What makes a better minibinder against PraB

The target is protein activator of alkane oxidation PraB, from bacteria.

Target sequence: MNKFTALMGTVAALAMPFAANAQSFSGNANGSSGYADLEQTLRVTCDVTFDGTVTSSTTVAITSPDIAPGDFSCFAVVPQGTWSAATVPGDATKVDITMGANTIANDPCYGTVRGDWNNSTKVLTITNKTLPPIDPNGNTCTIHDASISIPNLNLS

Starting binder sequence: MTEEEREILLFLINIMEETYGQFKEIKEALDVLRELVENKESSDEEVKAQAAIVKKLLIEAIKQ

Modelled complex:
């Protein structure tokens, strides 16, 4: 007489997604592209492209940053320093971006700004943020508006 | 290229020469770019190609 052993349905739903401080990157930042409306001495709108790797659950290493026409004058805007992105604890709609640029007067800026991340559209936006000059006597760099598509990046 | 864009590019070239002109290769590339920008017969493609050369040299000069 065979006994039917009920399959243990012990996989009761551990369903509880939590609202967490555990924001986590996954995927990659390859093939990222968009534009940035920038100003230090002149105001220019440039094309921005980069690749990137998720190097930890909280960090993206941005590689191959490039700033290009756009406006003709964008040829004179050069990425400065190491670029990266980091999670903002407690807020998956925000990302801290560390980046920099040098300008035609050799007056580079470098720093961290907080951008808005839309995980549904895969778009990072930065509005009215500044980067400090590396030389304290230098001029501040302003990001009036930037919109970057990062199609393979997930933050949840 | 508009005349406004030409004026802005010439201004930027002047600043870059002042800042980087001691680097012989950069000065030479800026001189070529200036000639292309000043010549109204230059195509946008010619100007952009020379600007890319200048940009490459600038990247090498400011690399950490």
């Amino acid at each position: 007489m065979n006994k039917f052993t009920a399959l243990m349905g012990t996989v009761a739903a551990l369903a509880m997604p939590f609202a967490a401080n555990a924001q986590s990157f996954s995927g990659n930042a390859n093939g990222s592209s968009g534009y940035a409306d920038l100003e230090q001495t002149l105001r220019v709108t440039c094309d921005v492209t980069f690749d990137g790797t998720v190097t930890s659950s909280t960090t993206v290493a941005i590689t191959s940053p490039d700033i290009a026409p756009g406006d003709f004058s964008c040829f004179a805007v050069v990425p400065q320093g190491t670029w990266s992105a980091a999670t903002v604890p407690g807020d998956a709609t925000k990302v801290d971006i560390t980046m920099g640029a040098n300008t035609i007067a050799n007056d580079p800026c470098y720093g961290t700004v907080r951008g808005d991340w839309n995980n549904s559209t895969k778009v990072l936006t930065i509005t009215n943020k500044t980067l400090p000059p590396i030389d304290p006597n230098g001029n501040t760099c302003t990001i009036h508006d930037a919109s970057i598509s990062i199609p393979n990046l997930n933050l949840s | 290229m508009t005349e406004e864009e030409r004026e802005i590019l010439l201004f930027l070239i002047n600043i870059m020469e002042e800042t980087y002109g001691q680097f012989k290769e950069i000065k030479e590339a800026l001189d070529v770019l200036r000639e292309l920008v000043e010549n109204k017969e230059s195509s946008d493609e010619e100007v952009k190609a020379q600007a890319a050369i200048v940009k490459k040299l600038l990247i090498e000069a400011i690399k950490q």

All structures and binding outcomes here are computed predictions, not measurements.

Design 1. Should L to K at position 33 with I to V at position 59 be avoided? Result: Yes, predicted binding drops sharply. In the starting design, our first reference, binder L33 rests against target F75 and binder I59 against target V78. The variant cannot be placed reliably on the target. A charge beside an aromatic ring is a plausible cause, though the shorter valine may contribute.

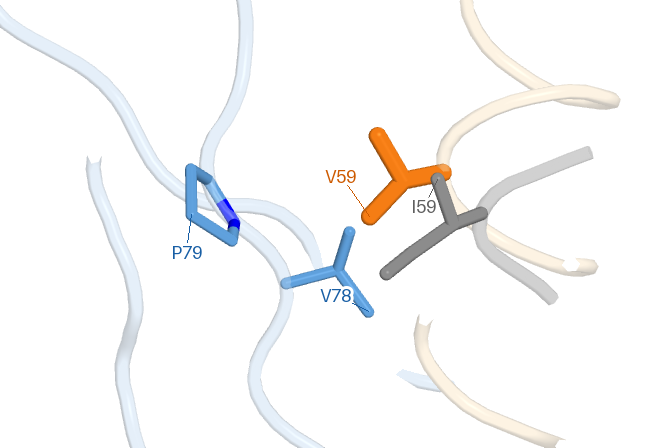
I to V at position 59 near target V78 and P79, with the old side chain gray, the new one orange and target residues blue. In every panel, a dashed line is a polar contact in that particular model; the text goes by what most predictions agree on, which may be fewer bonds.

Design 2. How do T to V at position 19 and K to S at position 48 alter the interaction? Result: The predicted interaction is essentially unaltered. Binder V19 settles against target A105, which threonine only grazes, while S48 gives up most of lysine's contact with target F72. The effects may cancel, or both may be small. The reference stays.

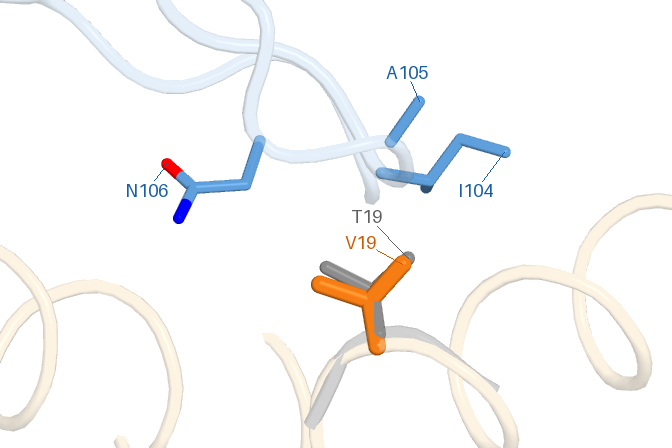
T to V at position 19, with target I104, A105 and N106.

Design 3. What is the impact of I to E at position 15 and A to Q at position 51? Result: Predicted binding strength increases. Binder Q51, in helix 3, keeps alanine's contact with target F75 and adds a hydrogen bond to the F72 backbone. Binder E15 still meets target I104 but loses A105. The added bond may explain the gain, though neither substitution is tested alone. This becomes the reference.

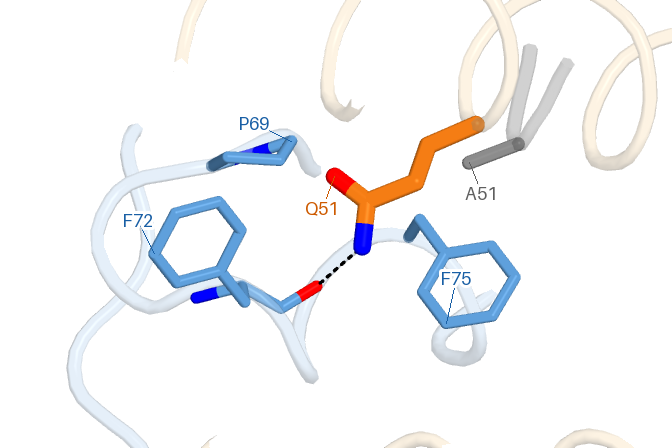
A to Q at position 51, with target P69, F72 and F75.

Design 4. Should K to Q at position 55 be avoided? Result: No, it boosts predicted binding. Binder K55 forms a salt bridge with target D66, hydrogen bonds to the I67 backbone and lies against F75. Glutamine trades the salt bridge for a bond to the target's V77 backbone and keeps the rest. Its amide can both donate and accept hydrogen bonds, which likely suits this exposed backbone. Q55 joins the reference.

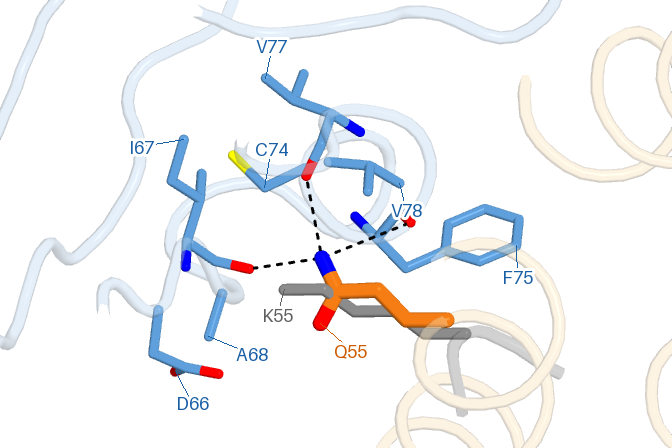
K to Q at position 55, with target D66, I67, F75 and V77.

Design 5. How do L to H at position 33 and D to L at position 44 alter the interaction? Result: The predicted interaction is greatly diminished. In the reference, binder L33 contacts target F75 and binder D44 contacts target F72; the variant yields no trustworthy complex. As in design 1, a more polar residue at position 33 may suit F75 poorly, but L44 could also be responsible.

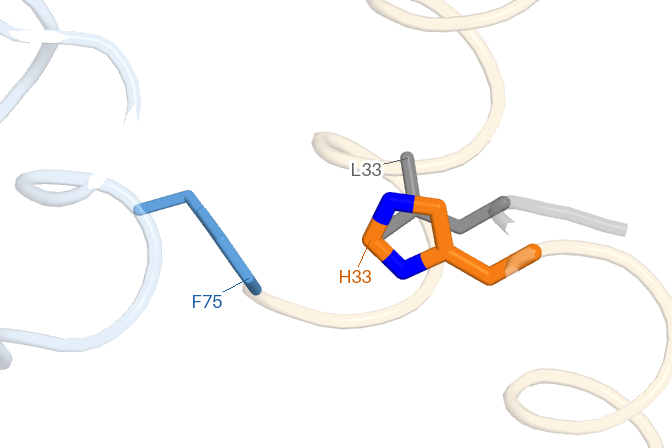
L to H at position 33, with target F75.

Design 6. What is the impact of K to L at position 48? Result: Predicted binding strength is about the same. Both side chains lie against target P69 and F72, suggesting that lysine contributes through its hydrocarbon stem more than its charge. The reference keeps K48.

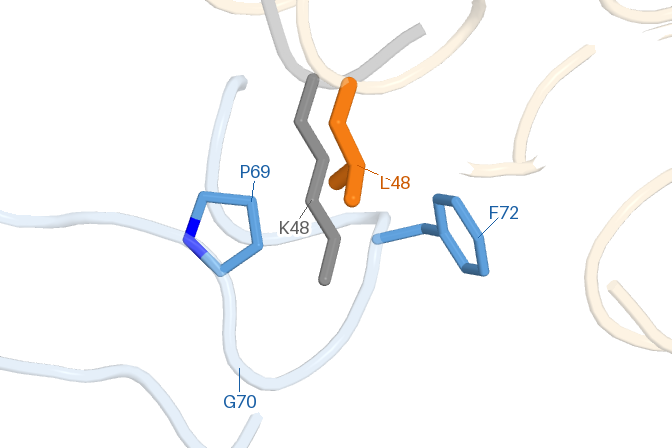
K to L at position 48, with target P69, G70 and F72.

Design 7. Should Q to N at position 55 be avoided? Result: Yes, predicted binding drops. Binder N55 hydrogen bonds to the backbone of target F75 and V77, but loses glutamine's bond to I67 and its packing against F75. One carbon shorter, asparagine seems unable to bridge the two target strands. Q55 stays.

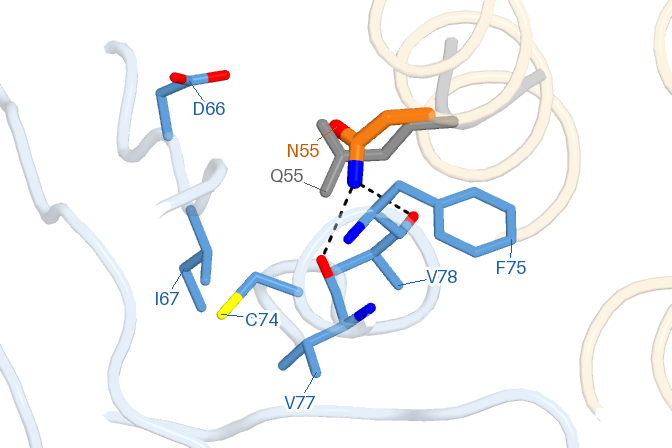
Q to N at position 55, with target I67, F75 and V77.

Design 8. How do T to M at position 19 and Q to V at position 51 alter the interaction? Result: The modelled interaction is much weaker. Binder V51 touches target P69 and F75 but cannot hydrogen bond to the F72 backbone, while M19 only skims the target. Elsewhere, binder L58 gains target A76 and I104, but binder M16, L33 and K48 lose target A76, F75 and P69, respectively. The missing bond and shifted packing may both matter.

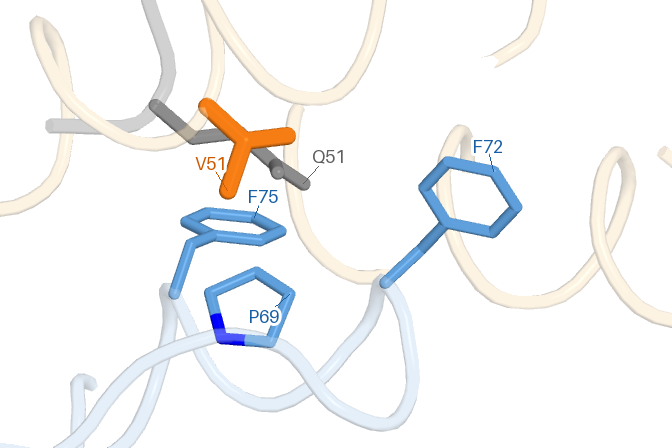
Q to V at position 51, with target P69, F72 and F75.

Design 9. What is the impact of I to E at position 8 and T to K at position 19? Result: Predicted binding strength increases. Both helix 1 positions make only glancing contact beforehand. Now binder E8 lies against target L42 and hydrogen bonds to S73, while binder K19 bonds to the backbone of target I104. Long polar side chains appear to suit these edges of the site, though their separate contributions are unknown. This becomes the reference.

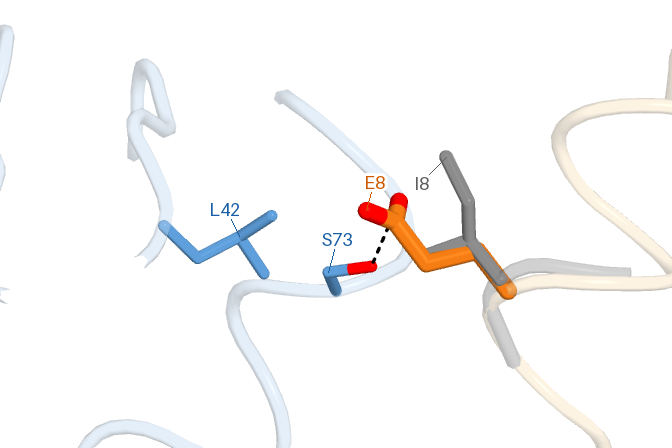
I to E at position 8, with target L42 and S73.

Design 10. Should D to M at position 44 with Q to M at position 55 be avoided? Result: Yes, predicted binding falls steeply. No dependable bound arrangement emerges. Methionine cannot reproduce the bonds from binder Q55 to the backbone of target I67 and V77, a likely cost, although replacing binder D44 beside target F72 may also hurt.

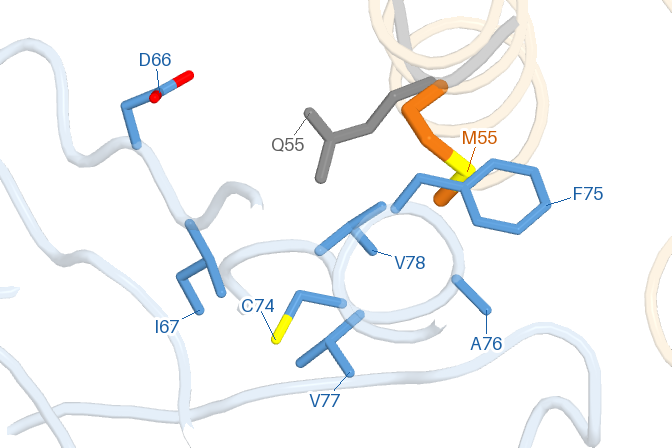
Q to M at position 55, overlaid on the reference's pose, with target I67, F75 and V77.

Design 11. How do E to L at position 5 and V to I at position 54 alter the interaction? Result: The predicted interaction is greatly diminished. In the reference, binder E5 meets target F72 and binder V54 meets target F75. The larger isoleucine might crowd F75, but the variant's placement is too uncertain for contacts to explain the loss.

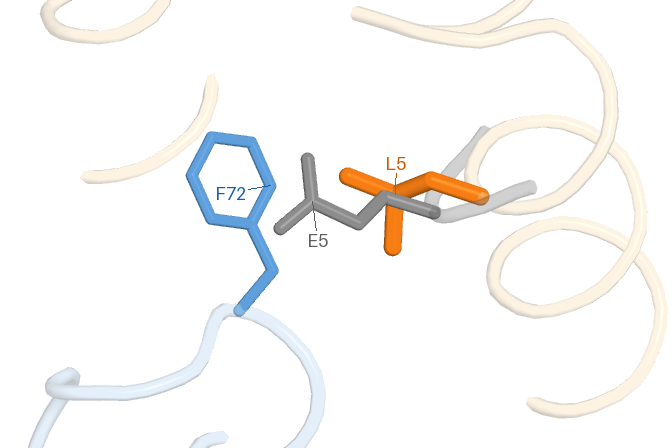
E to L at position 5, with target F72.

Design 12. What is the impact of K to F at position 48? Result: Predicted binding strength decreases. Binder F48 touches target P69 and F72, just as lysine and leucine do, so the contacts do not explain the drop. Design 9 remains the reference.

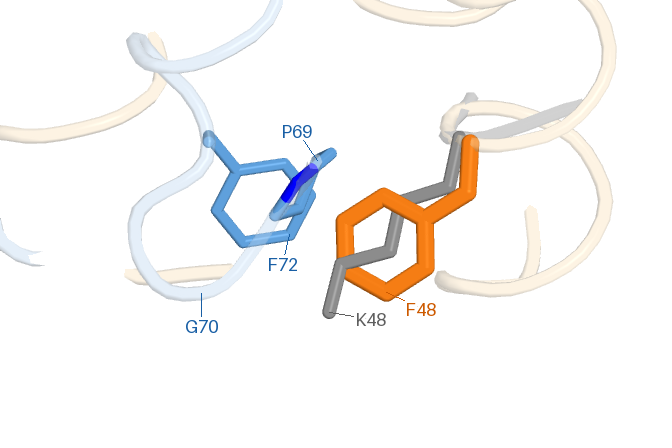
K to F at position 48, with target P69, G70 and F72.

Design 13. Should D to I at position 44 with Q to L at position 55 be avoided? Result: Yes, expected binding drops sharply. The binder finds no convincing position on the target. As in design 10, a hydrophobic residue 55 cannot hydrogen bond to target I67 and V77, but that probable cost cannot be separated from the substitution beside target F72.

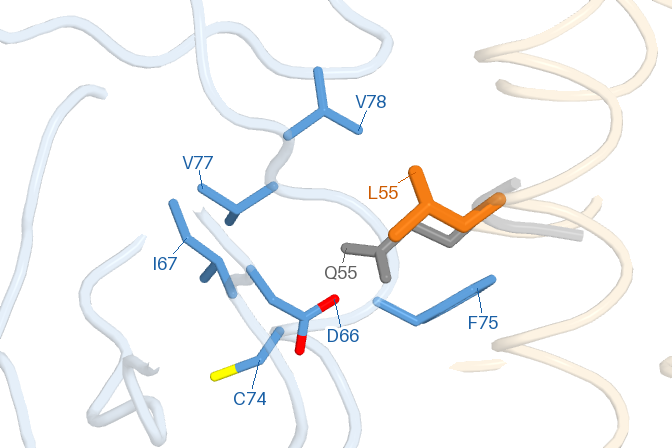
Q to L at position 55, overlaid on the reference's pose, with target I67, F75 and V77.

Design 14. How do V to I at position 54 and Q to M at position 55 alter the interaction? Result: The computed interaction is far weaker. Both original residues contact target F75, and the variant gives no reliable complex. Binder D44 is intact here, so disturbing this pair in helix 3 is enough, perhaps through lost backbone bonds, crowding or both.

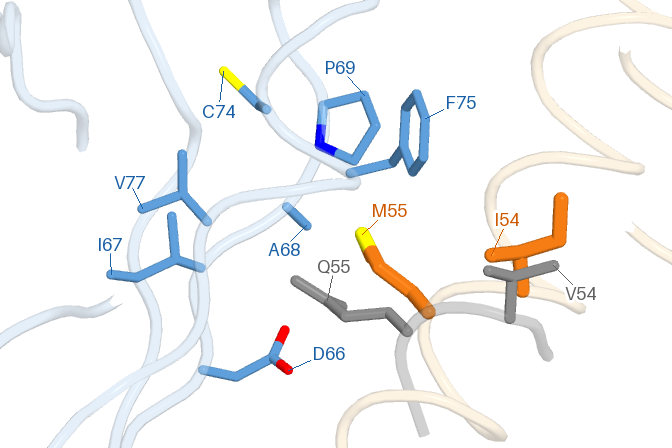
V to I at position 54 and Q to M at position 55, with target I67, F75 and V77.

Design 15. What is the impact of L to V at position 9 and K to F at position 48? Result: Predicted binding strength increases. Binder V9 retains target F72 and F75, binder F48 retains target P69 and F72, and binder L12 gains target A76. Only V9 distinguishes this from design 12, so it helps when F48 is present, possibly by letting helix 1 settle closer. Both substitutions enter the reference.

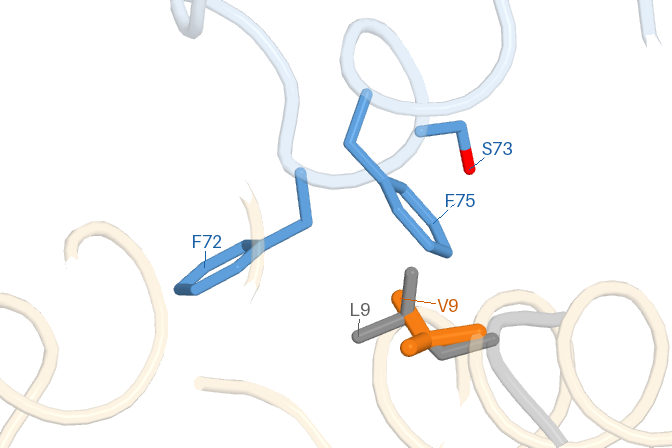
L to V at position 9, with target F72, S73 and F75.

Design 16. Should I to F at position 26 be avoided? Result: No, it boosts predicted binding. Neither residue at this helix 2 position makes lasting contact with the target, but binder L58 now reaches target I104. The effect is probably indirect, with the larger ring adjusting how the binder's helices fit together. This becomes the reference.

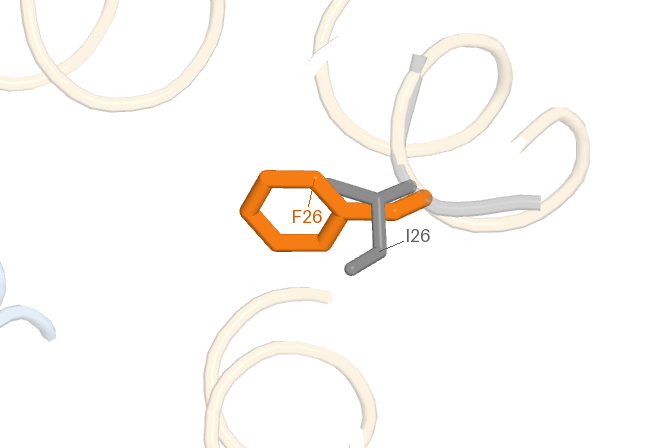
I to F at position 26, with no target residue near enough to draw.

Design 17. How do M to N at position 1 and D to F at position 44 alter the interaction? Result: The predicted interaction is diminished. Binder F44 keeps aspartate's contact with target F72, but N1 loses the contact methionine makes with that ring, and binder V47 loses it too. Thinner packing around F72 is a plausible cause, and either substitution could contribute. The reference stays.

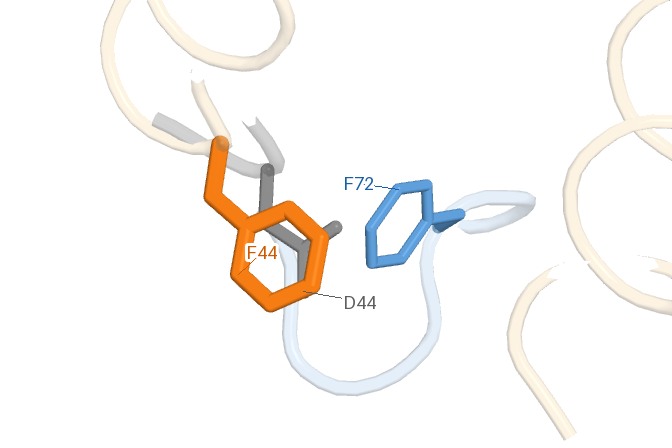
D to F at position 44, with target F72.

The best overall is design 16, predicted to bind far better than the start. It carries the substituted residues E8, V9, E15, K19, F26, F48, Q51 and Q55.

Final binder sequence: MTEEEREEVLFLINEMEEKYGQFKEFKEALDVLRELVENKESSDEEVFAQQAIVQKLLIEAIKQ

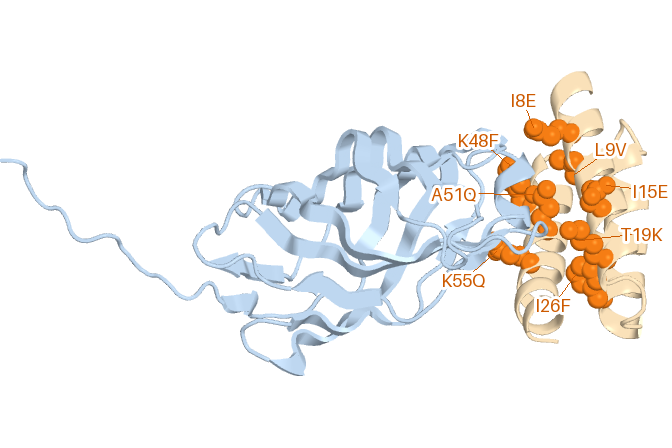
The final complex, with the target pale blue, the binder pale orange and side chains that differ from the start as orange spheres.

For PraB, the predictions favor a binder that surrounds two target rings. Binder M1, E5, V9, D44, V47 and F48 gather around target F72, while the hydrophobic V9, L12, M16, L33 and V54 enclose target F75. Binder L58 and I59 extend the packing to target A76, I104 and V78.

They also favor polar side chains long enough to reach the target's backbone. Glutamine at binder position 55 has the clearest support, and in the final complex it bonds to target I67, C74 and V77. Binder Q51 and K19 add backbone bonds and E8 bonds to target S73, though each is tested only with a partner. Phenylalanine is favored at position 26, away from the interface, and valine at position 9 alongside F48.

The predictions argue against shortening Q55 or introducing F48 while keeping L9. Paired substitutions further suggest avoiding polar residues at positions 1 and 33, hydrophobic ones at 5, 44 and 55, valine at 51 and isoleucine at 54.